Nanobody mutations at the surface of a Xanthomonadaceae DUF4279 protein

The nanobody (VHH) covers a stretch of β-strands, with an adjoining helix and loops, on a DUF4279 domain-containing protein from Xanthomonadaceae. This surface mixes aromatic and aliphatic side chains with charges of both signs. Every structure and outcome described here is computed rather than measured.

Target sequence: MSSSVCYASLAIYAKHDREAEIVDLLGSAPSLAGERRGTFSCIYSTRDVLEHASVEEHVQYLQEKFSDSTQALTRLSDEGCEIRVWIYFGVAQVNRAFVLQDGFIKWLSLFNADVCVDAWVELES

Starting nanobody: QVQLQESGGGLVQPGGSLRLSCAASGSTSNLANAGWYRQTPGNQRELVATISRSRITDYADSLKGRFTISRENAENTVYLQMNSLKPEDTAIYYCKYSAWKSGHDYDDYWGQGTQVTVSS

Predicted structure:
């Protein structure tokens, strides 16, 4: 019986390459950055950062990592960047659930971020 | 579907220099960030340096000024110039490339590692 996979990322999407500015404002380099399909993306992933952690722990990690950067994220949003939290969520059993806590939701609202869940059924024999 | 070939490791005396290279082949059209990590026995693999396709770099604090990461995008090759080497730099050095899997996610590819040994 394998454990279910999950992790999260904070994604910042811009109309052009703003990587250097984003790194300076947030104080850390993204896990991955580049242009795809006319959009420039900076991805701050929790994959390989936490072992055996719940969705809740992954999103808490993101909030804690960027807690001192809330004003920078708000500025990026005001300047036209789209900000999104991705949740990657594998389901190996009949069902699986997670909770996004009120404090996390309120935090995201400060910079108009949304949440997208990329979910799949895990196949295991 | 990306294969990584590392080179440039070896034995060097304290104060010496080495240049590591890592060339990617295979399905290379979606390559993005590259990096170097190192590992000593009994410890977790630790970040040395990363470089984006736009050449924005990040370095572990303890290595500032001694190590320089660079890349040649046309050749899908990432380099690590290591100067003023110390015995504590002895480790297996691994290159990593990240490649877009979709517009919002990616896969990581790792080399098999190259040994760097700094001793008198």
């Amino acid at each position: 019986m394998s454990s279910s996979v999950c992790y999260a990322s904070l994604a910042i999407y811009a109309k052009h390459d703003r990587e250097a500015e984003i790194v300076d404002l947030l104080g850390s380099a993204p896990s991955l950055a580049g242009e795809r399909r006319g959009t420039f993306s900076c991805i701050y992933s929790t994959r390989d950062v936490l072992e055996h952690a719940s969705v809740e722990e992954h999103v808490q990690y993101l909030q804690e990592k960027f807690s001192d950067s809330t004003q920078a994220l708000t500025r990026l949003s005001d300047e036209g960047c789209e900000i999104r939290v991705w949740i990657y969520f594998g389901v190996a059993q009949v069902n699986r659930a997670f909770v996004l806590q009120d404090g996390f939701i309120k935090w995201l609202s400060l910079f108009n971020a949304d949440v997208c869940v990329d979910a799949w059924v895990e196949l295991e024999s | 579907q990306v294969q990584l070939q590392e080179s440039g490791g070896g034995l060097v005396q304290p104060g010496g220099s080495l240049r590591l290279s890592c060339a990617a082949s295979g399905s290379t059209s979606n390559l993005a960030n590259a990096g170097w990590y190192r590992q000593t026995p009994g410890n977790q693999r630790e970040l040395v340096a990363t470089i984006s396709r736009s050449r924005i770099t990040d370095y572990a604090d303890s290595l500032k000024g001694r190590f320089t990461i660079s890349r040649e995008n046309a050749e899908n090759t990432v380099y690590l110039q290591m100067n003023s080497l110390k015995p504590e730099d002895t480790a297996i050095y691994y290159c990593k490339y990240s490649a877009w899997k979709s517009g919002h996610d990616y896969d990581d590819y790792w080399g098999q590692g190259t040994q760097v040994t700094v001793s008198s």

Numbering is sequential along each chain and follows no antibody scheme. Mutations are always in the binder. Each variant is built on and compared with the current lead, initially the starting nanobody.

Variant 1. N33S in CDR1 accompanies W100F and Y106M in CDR3. N33 hydrogen-bonds to the backbone of target S31 and A33, W100 lies across target L32, A33, G34, R36, S41 and I43, and Y106 rests on target S31, L32, S45 and R47. The set is predicted to weaken affinity greatly. No reliable binding mode emerges, perhaps because all three side chains shrink around target L32.

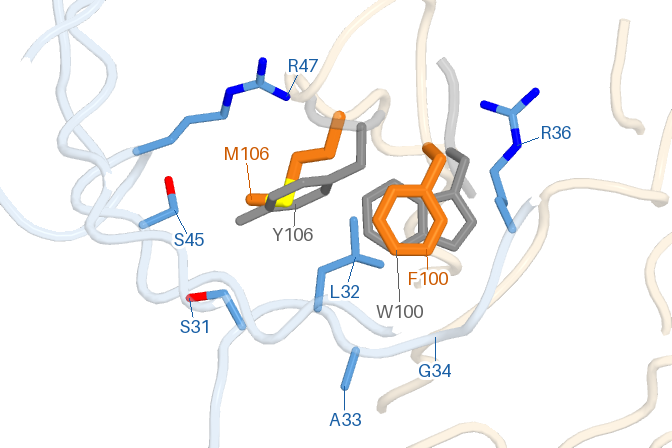
W100F and Y106M near target L32, R36 and R47, with old side chains gray, new ones orange and target residues blue. In every panel, a dashed line is a polar contact in that particular model; the text counts only contacts that most of the models share.

Variant 2. S52V in CDR2 joins S102R and D105E. S52 hydrogen-bonds to target E19, S102 grazes target R36, and D105 engages target Y7, Y88 and, through a salt bridge, R47. Modelled target engagement falls sharply, and the binder cannot be placed with confidence. Valine lacks serine's hydroxyl and R102 may repel target R36, but neither effect is isolated.

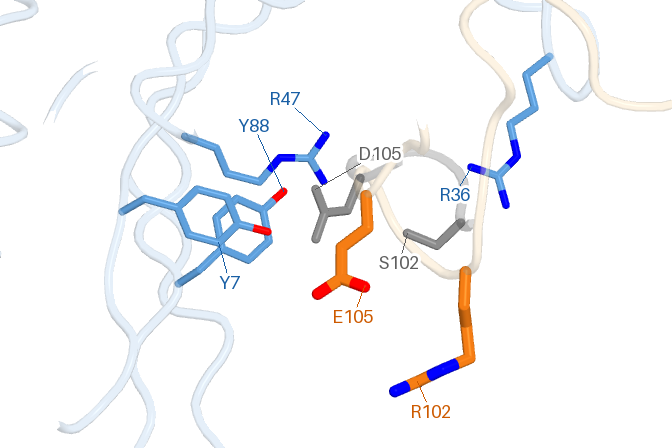
D105E and S102R with target Y7, R36, R47 and Y88.

Variant 3. I56K, D105I and Y106F alter the CDR2 contact with target helix residues E19 and A20, and two CDR3 contacts with target R47. This is probably a much worse binder, with no dependable predicted complex. Isoleucine cannot keep the polar bonds of D105, which may contribute.

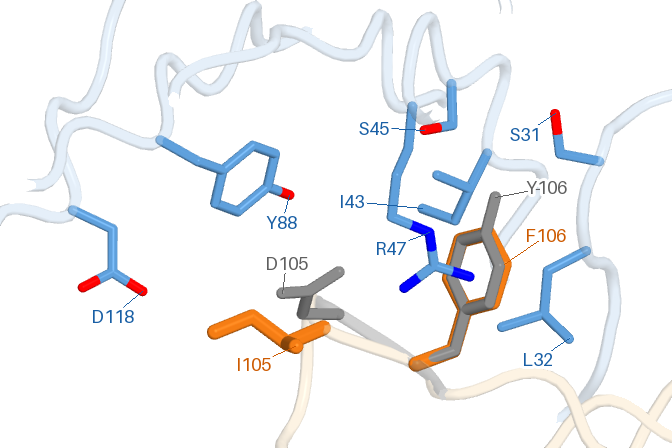
Y106F and D105I with target L32, S45, R47 and Y88.

Variant 4. I56R, W100V and G103H replace the isoleucine against the target helix, the tryptophan across its strands, and a glycine skimming target Y13, R36 and S41. Of the two designs, the current lead is by far the better predicted binder. The variant's placement is uncertain. Valine probably covers little of the tryptophan's footprint, although the other mutations may also cost.

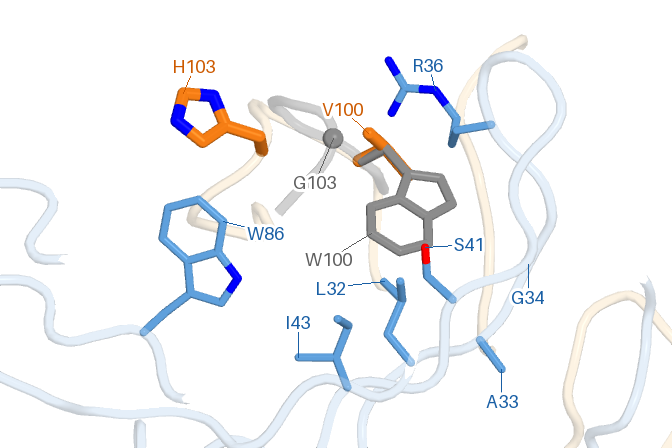
W100V and G103H, overlaid on the earlier pose, with target L32, R36, S41 and I43.

Variant 5. S54G and D58Y in CDR2 accompany Y106W. S54 hydrogen-bonds to target D17, D58 touches target A29, and Y106 lies between target L32 and R47. The mutations are expected to strengthen the complex, and all three are carried forward. G54 gives up its hydrogen bond, while Y58 gains one to target E19 and meets V23, A29 and P30. W106 keeps the tyrosine's contacts, and binder G103 gains a backbone bond to target Y13. Added nonpolar contact may help, but the credit cannot be divided.

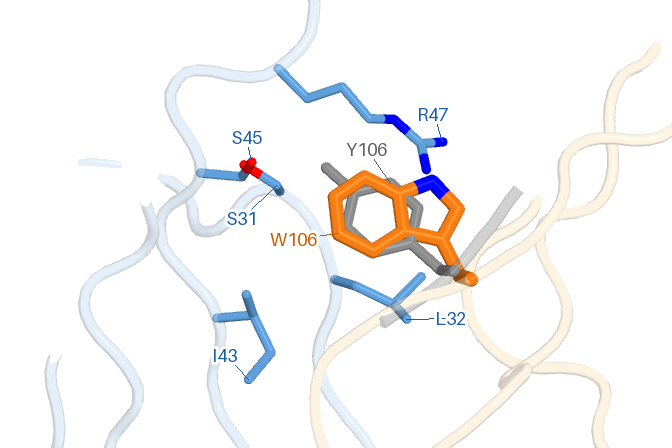
Y106W with target S31, L32, I43, S45 and R47.

Variant 6. N33R, Y58N and S102Y change the asparagine bonded to the target backbone, the tyrosine against its helix, and the serine near its R36. Predicted affinity drops steeply, and no convincing complex forms in the model. Arginine may be too long to reproduce the close backbone bonds of N33.

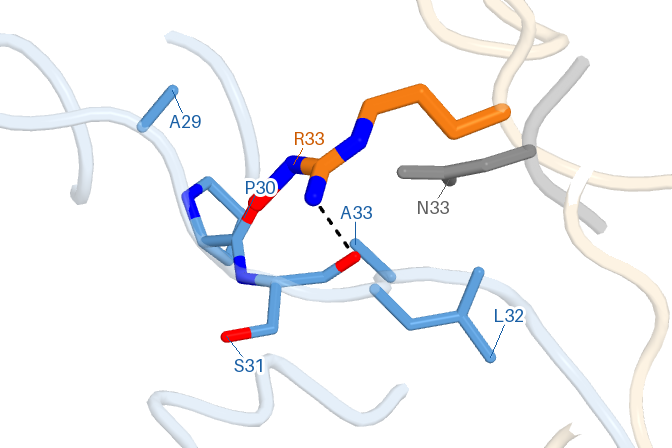
N33R with target P30, S31, L32 and A33.

Variant 7. S52G, S102G and G103A affect the hydrogen bond to target E19, a slight contact with R36, and the backbone bond to Y13. Computed engagement is greatly reduced relative to the current lead. G52 makes no lasting contact and A103 only brushes target Y13 and R36. The lost bonds plausibly outweigh a new one from the G102 backbone to target R36.

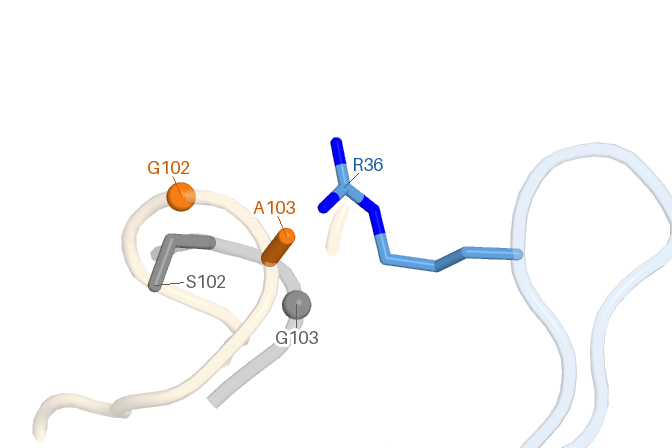
G103A and S102G with target R36.

Variant 8. S52V, Y58W and S102E replace two hydrogen-bond partners of target E19 and the serine beside target R36. The result is probably a worse binder. V52 meets target A33, W58 lies along target V23, G27, S28 and A29, and E102 forms no salt bridge. Binder R53 gains salt bridges to target D17 and E19, apparently too little to offset the lost hydrogen bonds, including that of G103 to target Y13.

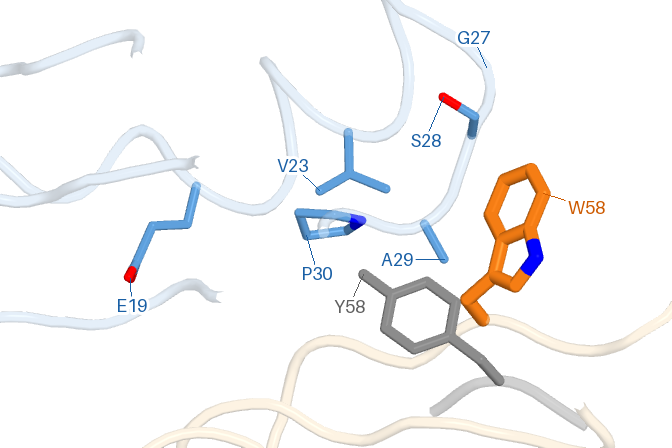
Y58W with target E19, V23, G27, S28, A29 and P30.

Variant 9. Y58W alone replaces the tyrosine that bonds to target E19 and contacts V23, A29 and P30. The prediction favors the current lead over the variant. W58 touches target V23, S28 and A29 but loses E19 and P30. The larger ring may fit poorly here, which could account for some of the decline in variant 8.

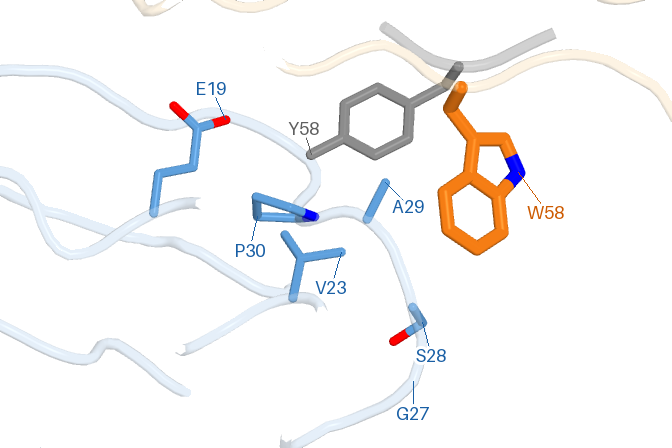
Y58W on its own, with target E19, V23, S28, A29 and P30.

Variant 10. Y58V puts a small, branched side chain in place of the same tyrosine beside target E19 and V23. It is expected to strengthen the complex and is carried forward. V58 merely grazes target A29, so the contacts do not explain the gain. The tyrosine's bond to E19 appears dispensable, suggesting that bulk was the tryptophan's problem.

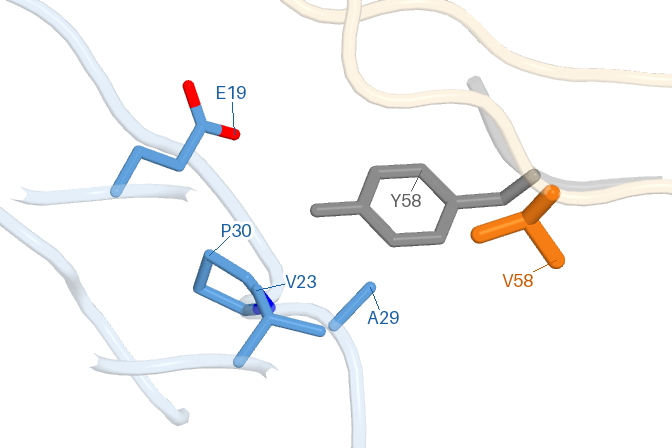
Y58V with target E19, V23, A29 and P30.

Variant 11. A32T, D107G and D108K change an alanine against target L32, an aspartate just reaching target R47, and another close to the like-charged target D48. Together they are predicted to weaken affinity severely, leaving the binder's position unresolved. Lysine might suit D48, but removing both acids beside R47 may cost more, and threonine may crowd L32.

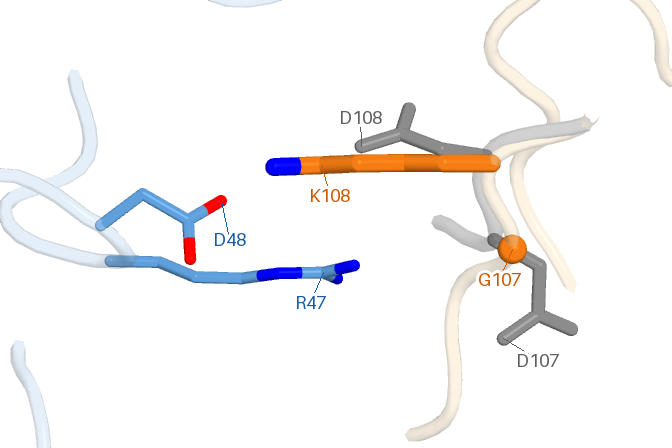
D108K and D107G, overlaid on the earlier pose, with target R47 and D48.

Variant 12. K101R, S102D and H104F all fall in CDR3. K101 sits near the like-charged target R47 and S102 near R36, while H104 contacts target W86 and hydrogen-bonds to D118. Modelled engagement is reduced. F104 moves to target Y13, R36, T39 and S41, and binder W100 and G103 lose contacts, although the loop gains backbone bonds to target R36. Phenylalanine cannot bond to D118, which may let the loop slip.

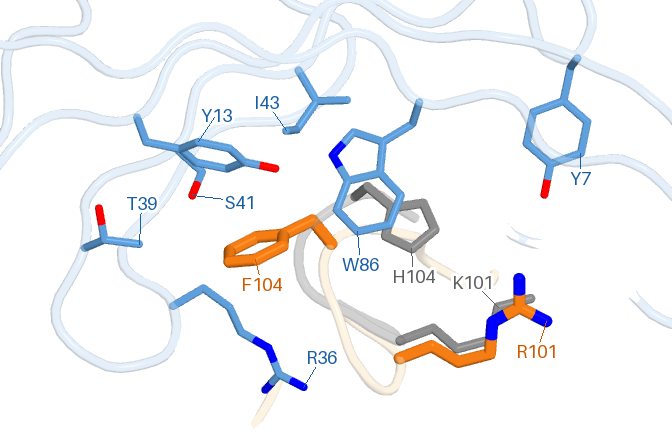
H104F and K101R with target Y13, R36, T39, S41 and W86.

Variant 13. A32V, H104L and D108H replace residues next to target L32, W86 and D118, and D48, respectively. This is probably a far worse binder. The pose shifts: V32 still touches target L32 and H108 bonds to target D48, but L104 moves to target R36, and binder N33 and W100 lose part of their hold. A nonpolar residue at 104 again leaves target D118, a possible cause.

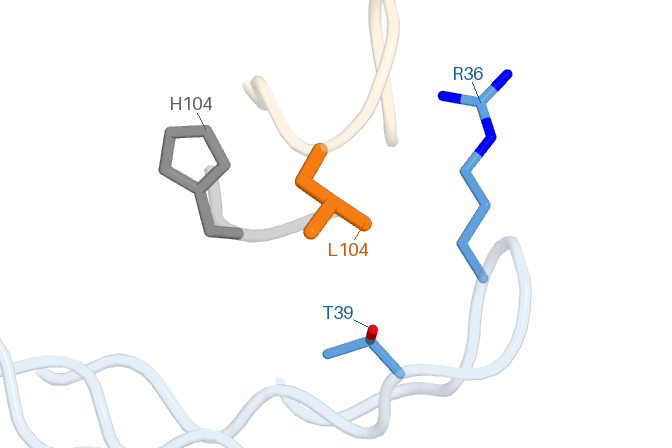
H104L with target R36 and T39, the old binder overlaid on the new pose.

Variant 14. N33V, S102R and D105S alter the backbone bonds to target S31 and A33, the light contact with R36, and the polar links to Y7 and R47. Between the two, the current lead is predicted to bind much better. No trustworthy arrangement is found for the variant. Valine cannot make the side-chain hydrogen bonds of N33, though its share of the loss is unknown.

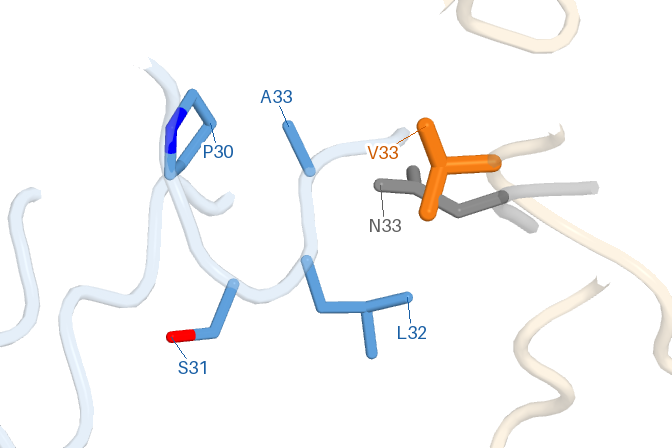
N33V with target P30, S31, L32 and A33.

Variant 15. S102N, G103T and D105R change the serine near target R36, the glycine bonded to Y13, and the aspartate paired with Y7 and R47. A stronger complex is expected, and all three are carried forward. N102 remains peripheral, while T103 keeps the backbone bond and also presses against target Y13. R105 lies on target Y88 and forms a salt bridge with D118, and the binder K101 backbone bonds to target R36. Charge reversal probably suits position 105 because the long arginine reaches a different partner.

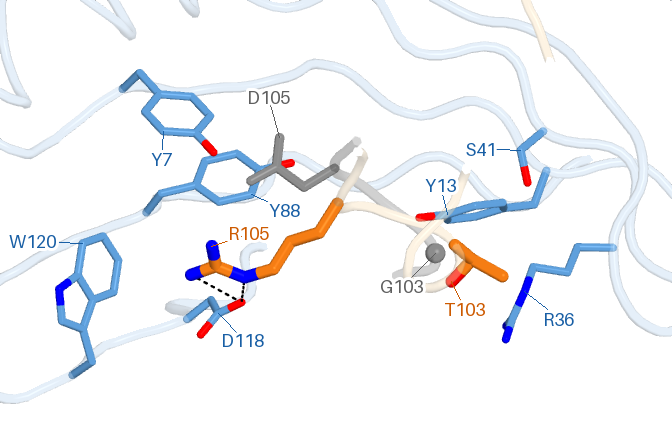
D105R and G103T with target Y7, Y13, Y88 and D118.

Variant 16. N30F, W100M and K101W replace a CDR1 residue grazing target R36, the tryptophan spanning the target strands, and the lysine whose backbone bonds to R36. Predicted affinity is about unchanged, and the current lead is kept. M100 covers less, retaining target L32, G34 and R36, and W101 preserves the backbone bond. New contacts from F30 to target R36, T103 to target T39 and R105 to target W120 may compensate.

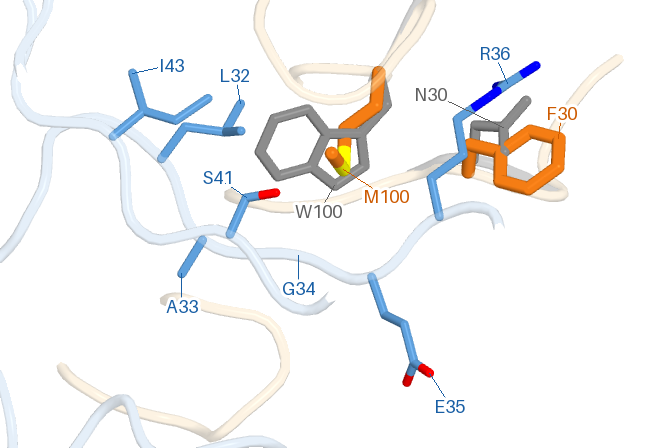
W100M and N30F with target L32, G34, R36, S41 and I43.

Variant 17. S52G alone removes the hydroxyl that bonds to target E19. Computed engagement declines relative to the current lead. G52 has no persistent contact with the target, suggesting that the hydrogen bond is useful and that its loss contributed in variant 7.

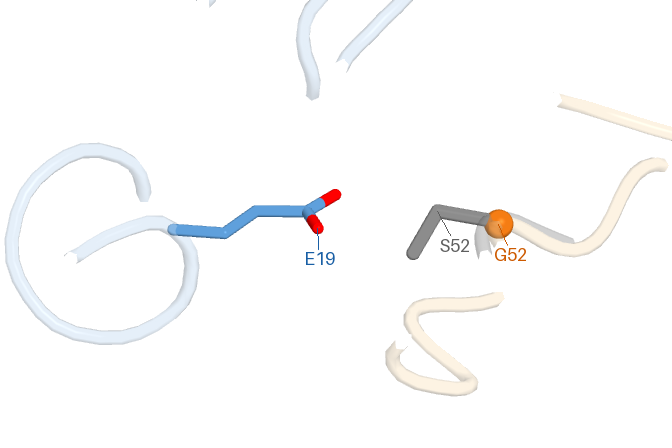
S52G with target E19.

Variant 18. N30D, R105D and W106F change the residue near target R36, the arginine paired with D118, and the tryptophan on L32, I43, S45 and R47. The variant is probably a worse binder. D30 forms a salt bridge with target R36 and D105 regains target Y7 and R47. However, the bridge to D118 disappears, F106 misses target I43, and binder K101 and T103 lose contacts, which together may outweigh the gains.

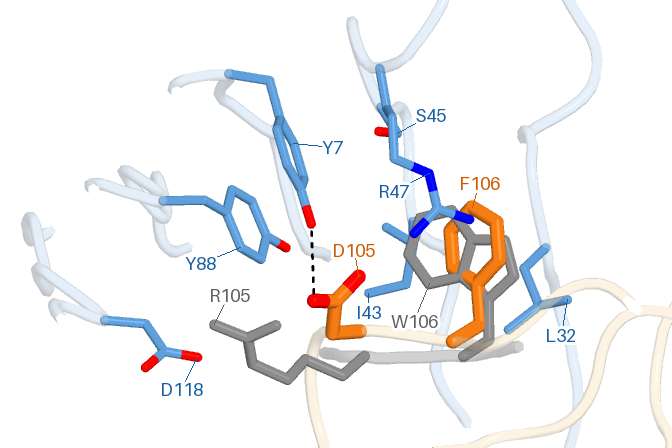
W106F and R105D with target Y7, I43, R47, Y88 and D118.

The best design is variant 15, carrying S54G, D58V, S102N, G103T, D105R and Y106W. It is predicted to bind far better than the starting nanobody, with a confidently modelled interface.

Final nanobody: QVQLQESGGGLVQPGGSLRLSCAASGSTSNLANAGWYRQTPGNQRELVATISRGRITVYADSLKGRFTISRENAENTVYLQMNSLKPEDTAIYYCKYSAWKNTHRWDDYWGQGTQVTVSS

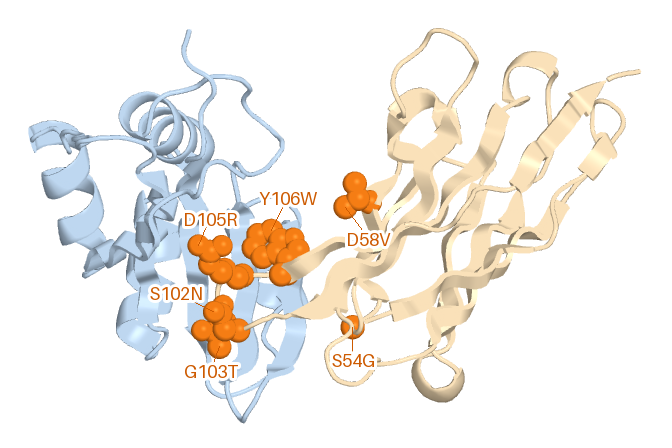
The final complex, with the target pale blue, the binder pale orange and side chains that differ from the start as orange spheres.

For this target, the predictions favor large nonpolar side chains at binder positions 100 and 106, covering target L32 and I43. Tryptophan serves at both, although methionine at 100 is tolerated in one combination. The rest of CDR3 supplies complementary polar groups: H104 and R105 toward target D118 and Y88, D108 toward target R47, and the backbones of K101 and T103 toward target R36 and Y13. In CDR1, small A32 and hydrogen-bonding N33 fit against target residues 31 to 33. In CDR2, the models favor a hydroxyl at 52 for target E19, isoleucine at 56 against the helix, and compact valine at 58.

Single mutations argue against glycine at 52 and tryptophan at 58. Less certainly, since they occur only in combinations, the predictions disfavor replacing N33, nonpolar residues at 104, basic residues at 56, and arginine at 102 beside target R36. Added contacts or salt bridges do not by themselves ensure stronger predicted binding.